Reading a nanobody interface on a rhodanese domain

The surface this nanobody covers is a mostly helical patch on a rhodanese domain-containing protein from unclassified Bacteroidota. Aromatic and aliphatic side chains fill its middle, and several acidic ones line its rim. Every structure and effect described here is a model's prediction, untested by experiment.

Target sequence: MIYDKIITPLQLKKKIANEDELFIIDTRENTSFLKPIDSAIRLPASKIMEKLDTLPKEKPIILYCSHGVDSFFLMNILITEYGYTDVYSLKSGLEGWHKFIEKGAQ

Starting nanobody: QVQLQESGGGLVQAGGSLRLSCAASGRTISDFFMAWFRQTPGKEREFVAAINPSGSLALYADSVKGRLTISRGNAKNTVSLQMNVLKPDDTAVYYCAAYYYTDDGYSEYWGQGTQVTVSS

A model of the two together, with the target as the first chain:
Amino acid sequence: MIYDKIITPLQLKKKIANEDELFIIDTRENTSFLKPIDSAIRLPASKIMEKLDTLPKEKPIILYCSHGVDSFFLMNILITEYGYTDVYSLKSGLEGWHKFIEKGAQ
Amino acid sequence: QVQLQESGGGLVQAGGSLRLSCAASGRTISDFFMAWFRQTPGKEREFVAAINPSGSLALYADSVKGRLTISRGNAKNTVSLQMNVLKPDDTAVYYCAAYYYTDDGYSEYWGQGTQVTVSS
Repeated sequence: MIYDKIITPLQLKKKIANEDELFIIDTRENTSFLKPIDSAIRLPASKIMEKLDTLPKEKPIILYCSHGVDSFFLMNILITEYGYTDVYSLKSGLEGWHKFIEKGAQ
Repeated sequence: QVQLQESGGGLVQAGGSLRLSCAASGRTISDFFMAWFRQTPGKEREFVAAINPSGSLALYADSVKGRLTISRGNAKNTVSLQMNVLKPDDTAVYYCAAYYYTDDGYSEYWGQGTQVTVSS
């Protein structure tokens, strides 16, 4: 099921800790409000389709946006129409990530 | 339930234009991602364009970028595909699709399709 590819911040933290070759993509059109996830590459969602040849097809790709909605649909299109098999979308986006990190620091 | 009905297809000469429309009923589509796909006989369906609920983000297949434009008219509960500089390779049945995603589930709905034929 496609929503088996929606991952929580905890699941992402575990993927990062395992030293997988993660391809983390910040798909926000505007990034000035919240600091991106460390090691994320910025590729706005509006540009991704013309830059598909820059994405690994068979390696883990983690997509995120501010709230997780746009990145979910982008993930869906990549999986269903472009043959990606290891693409994920971060639940609740970057806002969810920062809340998770802040909770863990307390 | 959502019902989708495409219109605006037809025969057009290469270099011409068409505007496809997709009318939704049963629910408002203001919270849906809307998309267009196309299919020629004997081939798999191909992504064409998508637009997010607010209309602030549109995605296009590389093969149609700059020639096709997706837009939404939420007040009329419609989505449109403006098709310019048409080529014979654009000949296909065009389908409208609607996607609804929440933490509680995922739903997807499809129209019945409209034929576009581009002659040389």

Numbering runs sequentially along each chain, without an antibody scheme. At the start, binder F33 in CDR1 and Y99, Y101 and Y106 in CDR3 gather around target F72 and F73. In the binder's framework, F47 lies against target M49, I77, E81 and Y82, while R45 and K65 form salt bridges to target E81 and E50, respectively. Each step mutates the template, meaning the best binder so far.

Step 1. What do L59->I in CDR2 and T102->S in CDR3 do?

Result: Predicted affinity rises, and both mutations enter the template. L59 only grazes target A45, M49 and L74, whereas I59 rests against M49, F73 and L74. Position 102 makes no lasting contact either way, so a closer hydrophobic fit at 59 is a plausible, unisolated cause. Binder F37 also gains target I77, although binder D62 comes near the like-charged target E50.

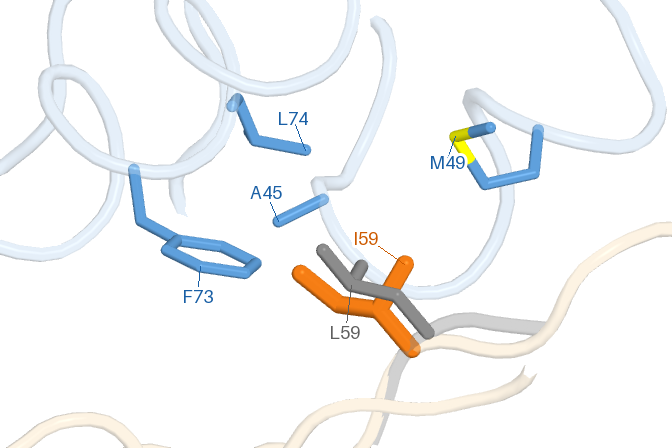
L59->I, with the old side chain gray, the new one orange, and target A45, M49, F73 and L74 blue. These views use one predicted model apiece and draw its polar contacts as dashes; the text goes by what most predictions agree on, which may be fewer bonds.

Step 2. What follows from F33->D and I59->D?

Result: The pair is predicted to be strongly deleterious. F33 covers target V69, D70 and F73, and I59 covers the neighbouring hydrophobic patch. With two aspartates the binder cannot be placed reliably, perhaps because burying negative charge there, close to target D70, is costly.

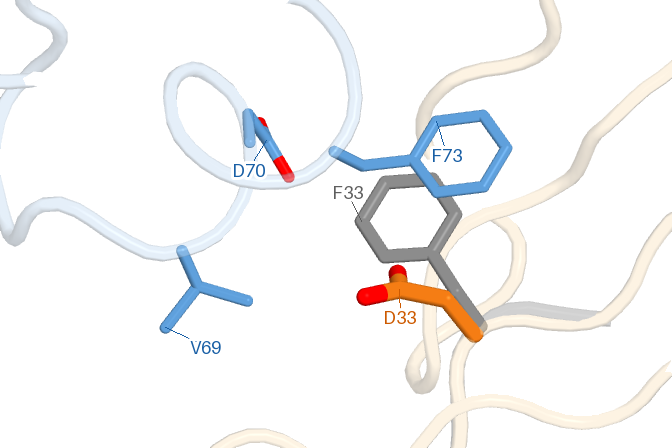
F33->D overlaid on the template's pose, beside target V69, D70 and F73.

Step 3. How does I59->L fare with Y101->R?

Result: The variant scores far below the template. L59 keeps only target F73. R101 retains target F72 and forms a salt bridge to D4, but gives up the tyrosine's contact with I6, and binder Y106 loses its hydrogen bond to target N76. The new charge pair apparently cannot repay these losses.

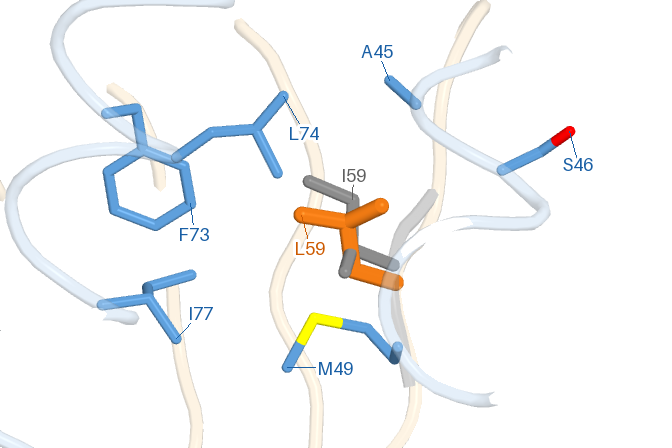
I59->L among target M49, F73, L74 and I77.

Step 4. What happens with F33->E and Y101->E?

Result: Predicted affinity falls steeply. The rings that meet target F73 and F72 both give way to carboxylates, and no dependable binding geometry emerges. Charged groups are probably poor cover for this aromatic surface.

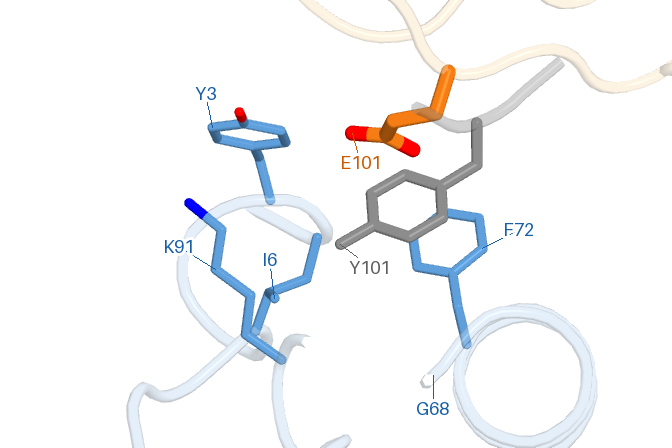
Y101->E overlaid on the template's pose, near target I6 and F72.

Step 5. What is the effect of A50->S with Y101->L?

Result: This combination is predicted to be deleterious. Position 50 in CDR2 touches target F73 as either residue. L101 holds target F72 but not I6, and binder F37 and F47 lose some framework contacts. Leucine may be too short to span the tyrosine's site.

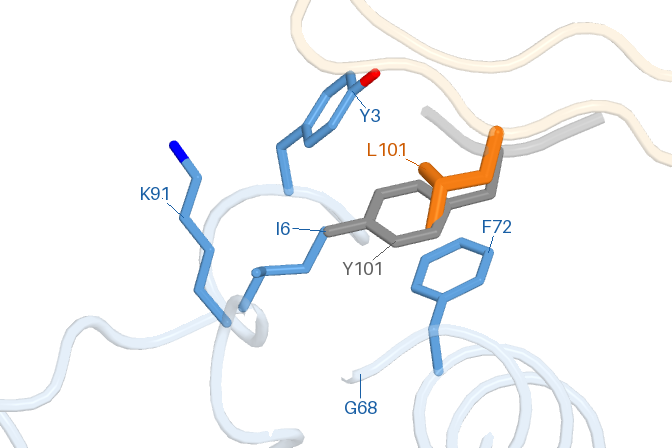
Y101->L with target Y3, I6 and F72.

Step 6. How do A58->K and Y101->W compare with the template?

Result: They are predicted to be neutral, and the template stays. Position 58 merely brushes target S46 before and after. W101 reaches both target I6 and F72, as tyrosine does, suggesting that another large aromatic can do the same job.

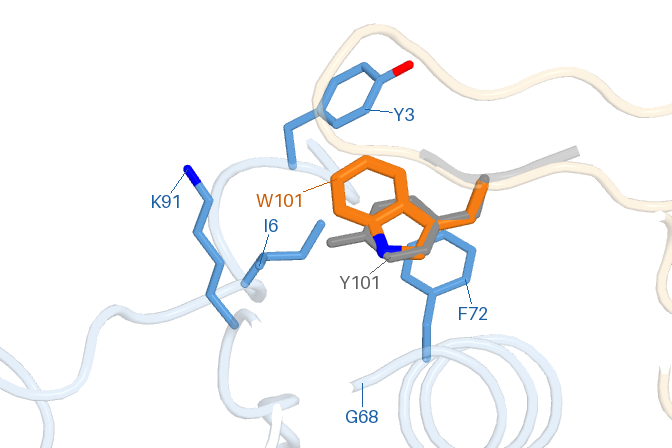
Y101->W next to target Y3, I6 and F72.

Step 7. What about A58->L with I59->L?

Result: The pair is predicted to be tolerated, with no gain, and is not kept. L58 stays at the fringe near target S46, while L59 keeps F73 and L74 and exchanges M49 for A45. Leucine thus seems acceptable at 59. That points to R101 as the likelier problem in step 3, and cautions against crediting step 1 to isoleucine alone.

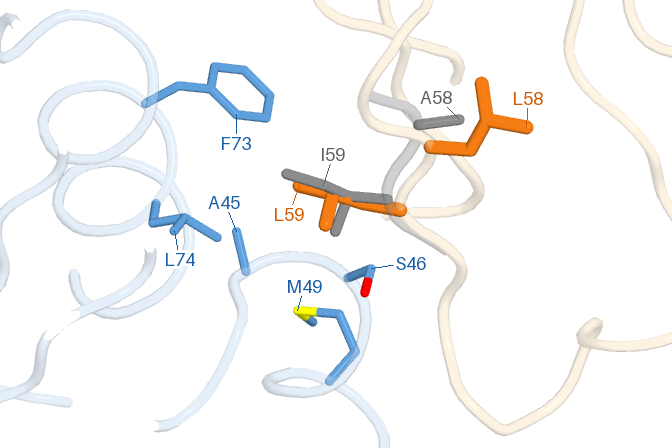
A58->L and I59->L beside target A45, S46, M49, F73 and L74.

Step 8. What comes of Y99->I and Y101->L?

Result: Predicted affinity falls sharply. I99 keeps target F73 and adds M1, but L101 misses I6, and the hydrogen bond from binder Y106 to target N76 disappears. The drop exceeds that of step 5, which shares L101, hinting that the ring at 99 matters too.

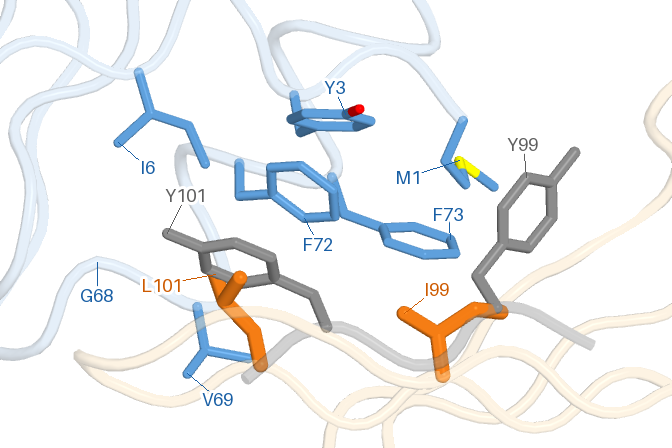
Y99->I and Y101->L with target M1, I6, F72 and F73.

Step 9. How does the binder respond to I59->R and Y99->M?

Result: The mutations are predicted to be severely damaging. Both original residues lean on target F73, and the variant finds no trustworthy placement. Arginine would bring a long, charged side chain among target M49, F73 and L74, a likely mismatch, though the loss of Y99 may contribute.

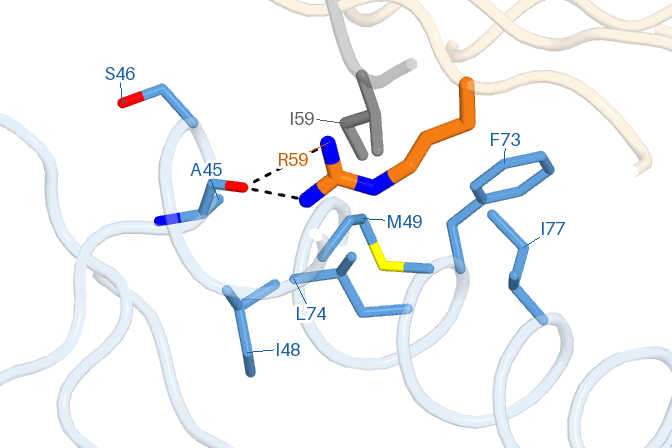
I59->R amid target M49, F73, L74 and I77.

Step 10. What do Y99->V and Y101->M bring?

Result: This design scores well below the template. V99 loses target F73 and only skims F72, while M101 keeps F72 without I6. The binder shifts, and its F47 leaves target M49 and Y82. Hydrophobicity alone seems insufficient to replace the two tyrosines.

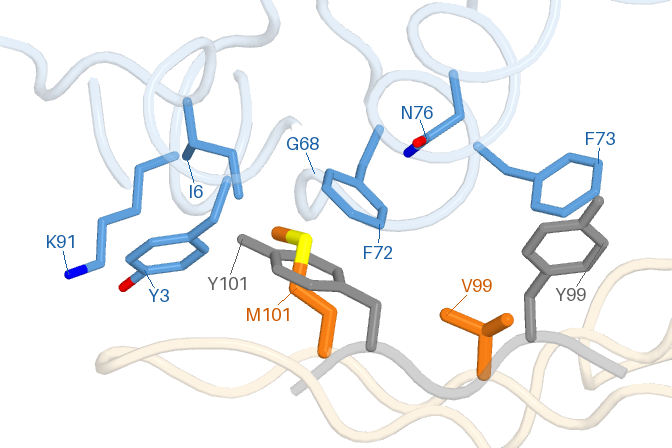
Y99->V and Y101->M near target I6, F72 and F73.

Step 11. Where do F33->I and Y101->F lead?

Result: They lead to a large fall in predicted affinity. I33 trades target D70 for F72, and F101 trades I6 for V69. The binder moves, making new CDR2 contacts while its framework loses some with target M49, I77 and E81. Even conservative mutations may unseat the wider interface, though neither can be blamed separately.

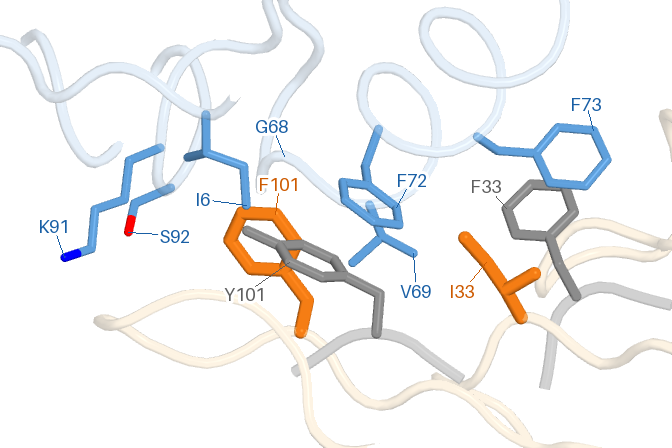
F33->I and Y101->F beside target I6, V69, F72 and F73.

Step 12. What changes with Y101->N and D103->E?

Result: The pair is predicted to be highly deleterious. N101 touches target F72 but no longer I6. D103 has only a glancing contact with target K91, and E103 has no stable partner, so losing the broad ring at 101 is the more likely cause.

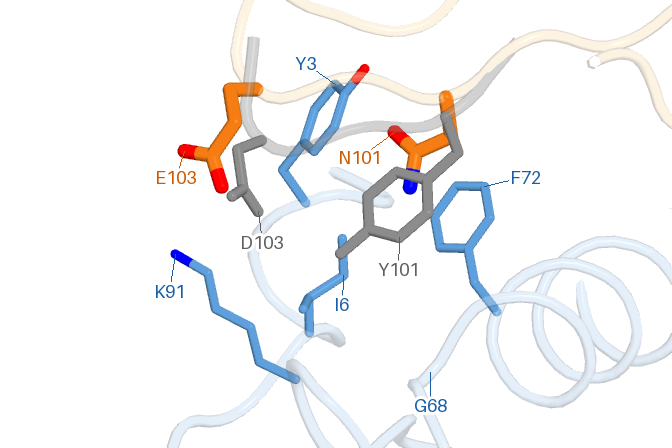
Y101->N and D103->E with target I6, F72 and K91.

Step 13. How does F33->N fare alongside Y101->F?

Result: It scores far below the template. No reliable complex is modelled, so new contacts cannot be read. Step 11 shares F101 and still yields a pose with isoleucine at 33, suggesting that a small polar residue is especially unsuited to covering target V69 and F73.

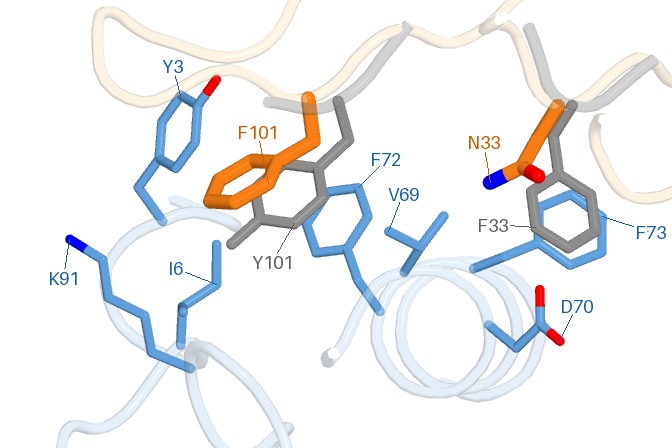
F33->N and Y101->F near target V69, D70, F72 and F73.

Step 14. What is the outcome of Y99->D with D103->S?

Result: Predicted affinity falls a long way, and the binder's placement becomes uncertain. Since D103 hardly engages the target, the probable cause is the carboxylate that replaces a ring against target F73.

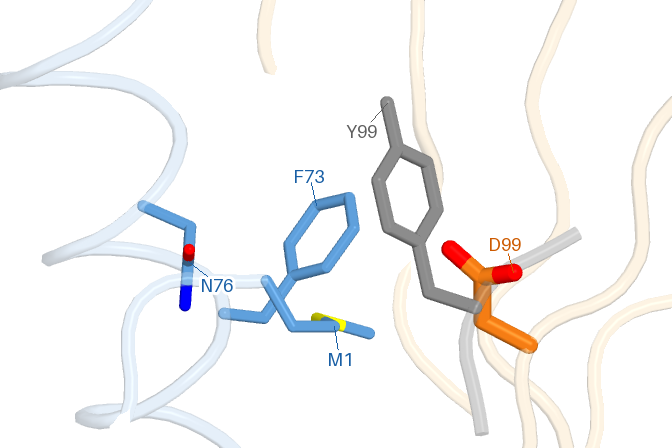
Y99->D overlaid on the template's pose, with target M1, F73 and N76.

Step 15. What do L57->W and Y101->D do together?

Result: They are predicted to be very damaging. In CDR2, W57 keeps target E29, A45 and D70, drops S46 and adds a hydrogen bond to D70. D101, however, lets go of both I6 and F72, and framework contacts with target M49 and I77 are lost. Any benefit from W57 appears to be swamped.

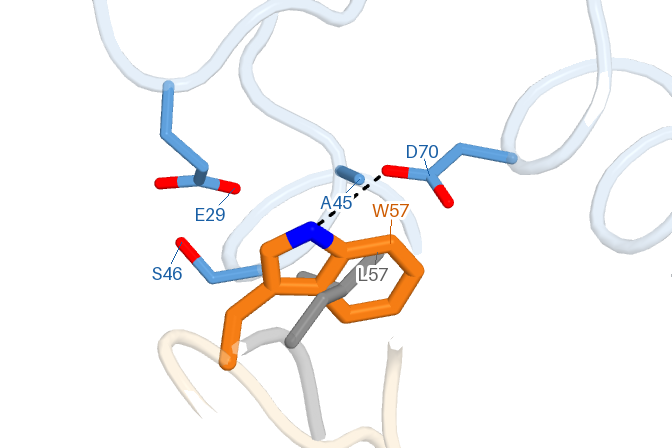
L57->W among target E29, A45, S46 and D70.

Step 16. What follows from F33->W and G105->Y?

Result: The pair is predicted to be advantageous, and this design becomes the template. W33 gives up target V69 but stays against D70 and F73, and now hydrogen-bonds to D70. Tryptophan offers both a broad ring and an NH donor, which may suit this boundary between aromatic and acidic surface. Y105 lightly touches target Y3, where glycine has no steady contact, and could share the credit.

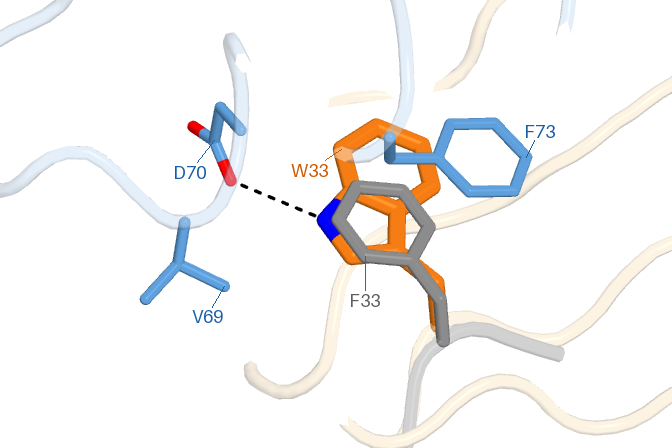
F33->W beside target V69, D70 and F73.

Step 17. How do Y105->P and Y106->S affect the design?

Result: It scores below the new template. Y106 lies against target Y3 and F72, with a backbone hydrogen bond to Y3 and another hydrogen bond to N76. S106 retains only a faint touch on Y3, and P105 makes no lasting contact. Losing the Y106 network probably explains the decline, though proline may also reshape the loop.

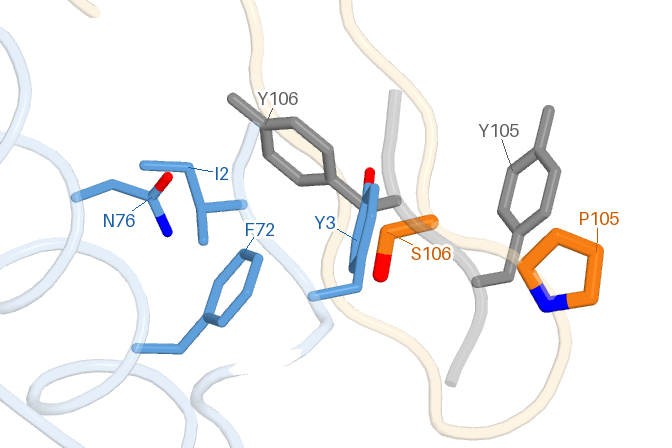
Y105->P and Y106->S with target I2, Y3, F72 and N76.

Step 18. What happens with W33->N and Y101->F?

Result: Predicted affinity falls heavily. As in step 13, this pairing gives no convincing binding arrangement. Asparagine can donate a hydrogen bond, but presumably lacks the reach and area to serve target D70 and F73 as tryptophan does.

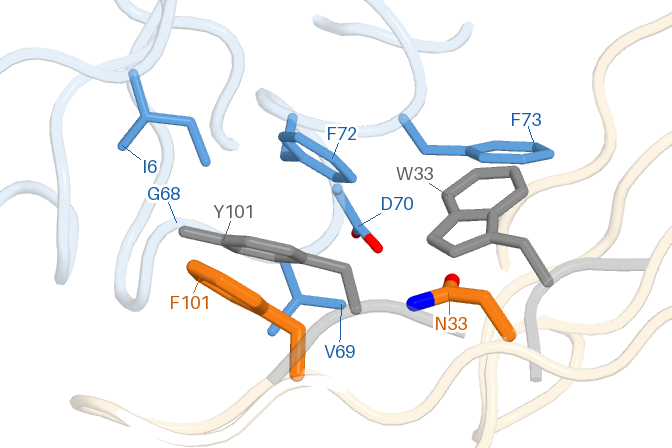
W33->N and Y101->F near target I6, D70, F72 and F73.

Step 19. What comes of Y101->Q with D104->P?

Result: The mutations are predicted to be deleterious. Q101 keeps target F72 and loses I6. P104 forfeits the aspartate's salt bridge to target K91 and its backbone hydrogen bond to Y3, and binder Y106 loses both of its hydrogen bonds. Binder D103 picks up target K91, apparently without making up the difference.

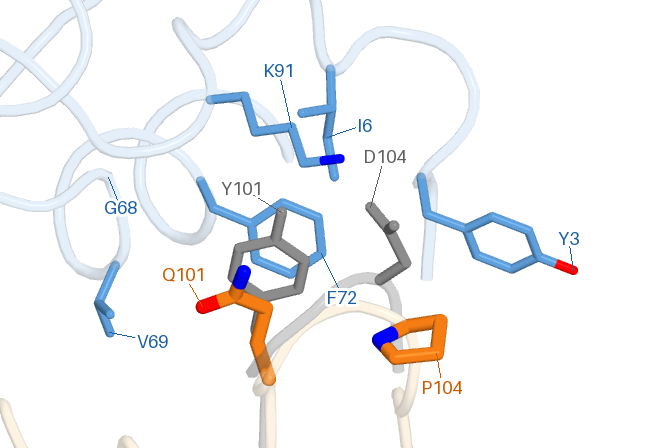
Y101->Q and D104->P beside target Y3, I6, F72 and K91.

The best design overall is the template from step 16. It carries F33->W, L59->I, T102->S and G105->Y, scores far above the starting nanobody, and has a confidently predicted interface.

Final nanobody: QVQLQESGGGLVQAGGSLRLSCAASGRTISDFWMAWFRQTPGKEREFVAAINPSGSLAIYADSVKGRLTISRGNAKNTVSLQMNVLKPDDTAVYYCAAYYYSDDYYSEYWGQGTQVTVSS

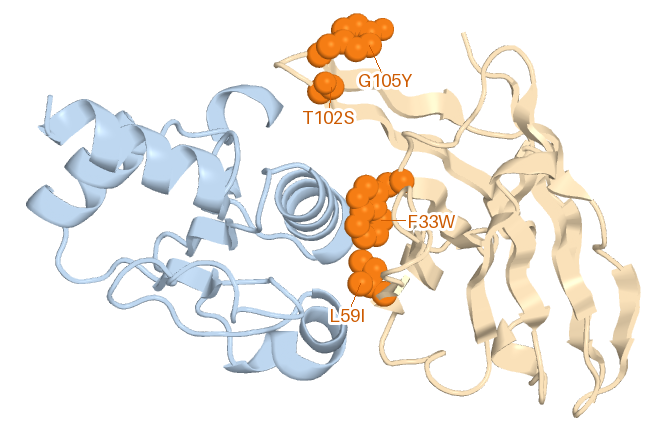
The whole final complex, with the target pale blue, the binder pale orange, and side chains that differ from the start as orange spheres.

The predictions favor a binder that surrounds target F72 and F73 with large aromatic side chains. On the binder, that means tryptophan at 33, where it can also hydrogen-bond to target D70, tyrosine at 99 and 106, and tyrosine or tryptophan at 101 to span target I6 and F72. Binder position 59 suits isoleucine or leucine, while 58 appears permissive. Because the mutations come in pairs, these preferences are inferences.

Around that core, the favored design keeps binder D104 paired with target K91, framework F37 and F47 against target I77 and E81, and binder R45 and K65 facing the acidic rim. The predictions argue against charge at binder positions 33, 59, 99 and 101, and against replacing the central rings with smaller polar or aliphatic side chains, even when a new salt bridge or hydrogen bond forms elsewhere.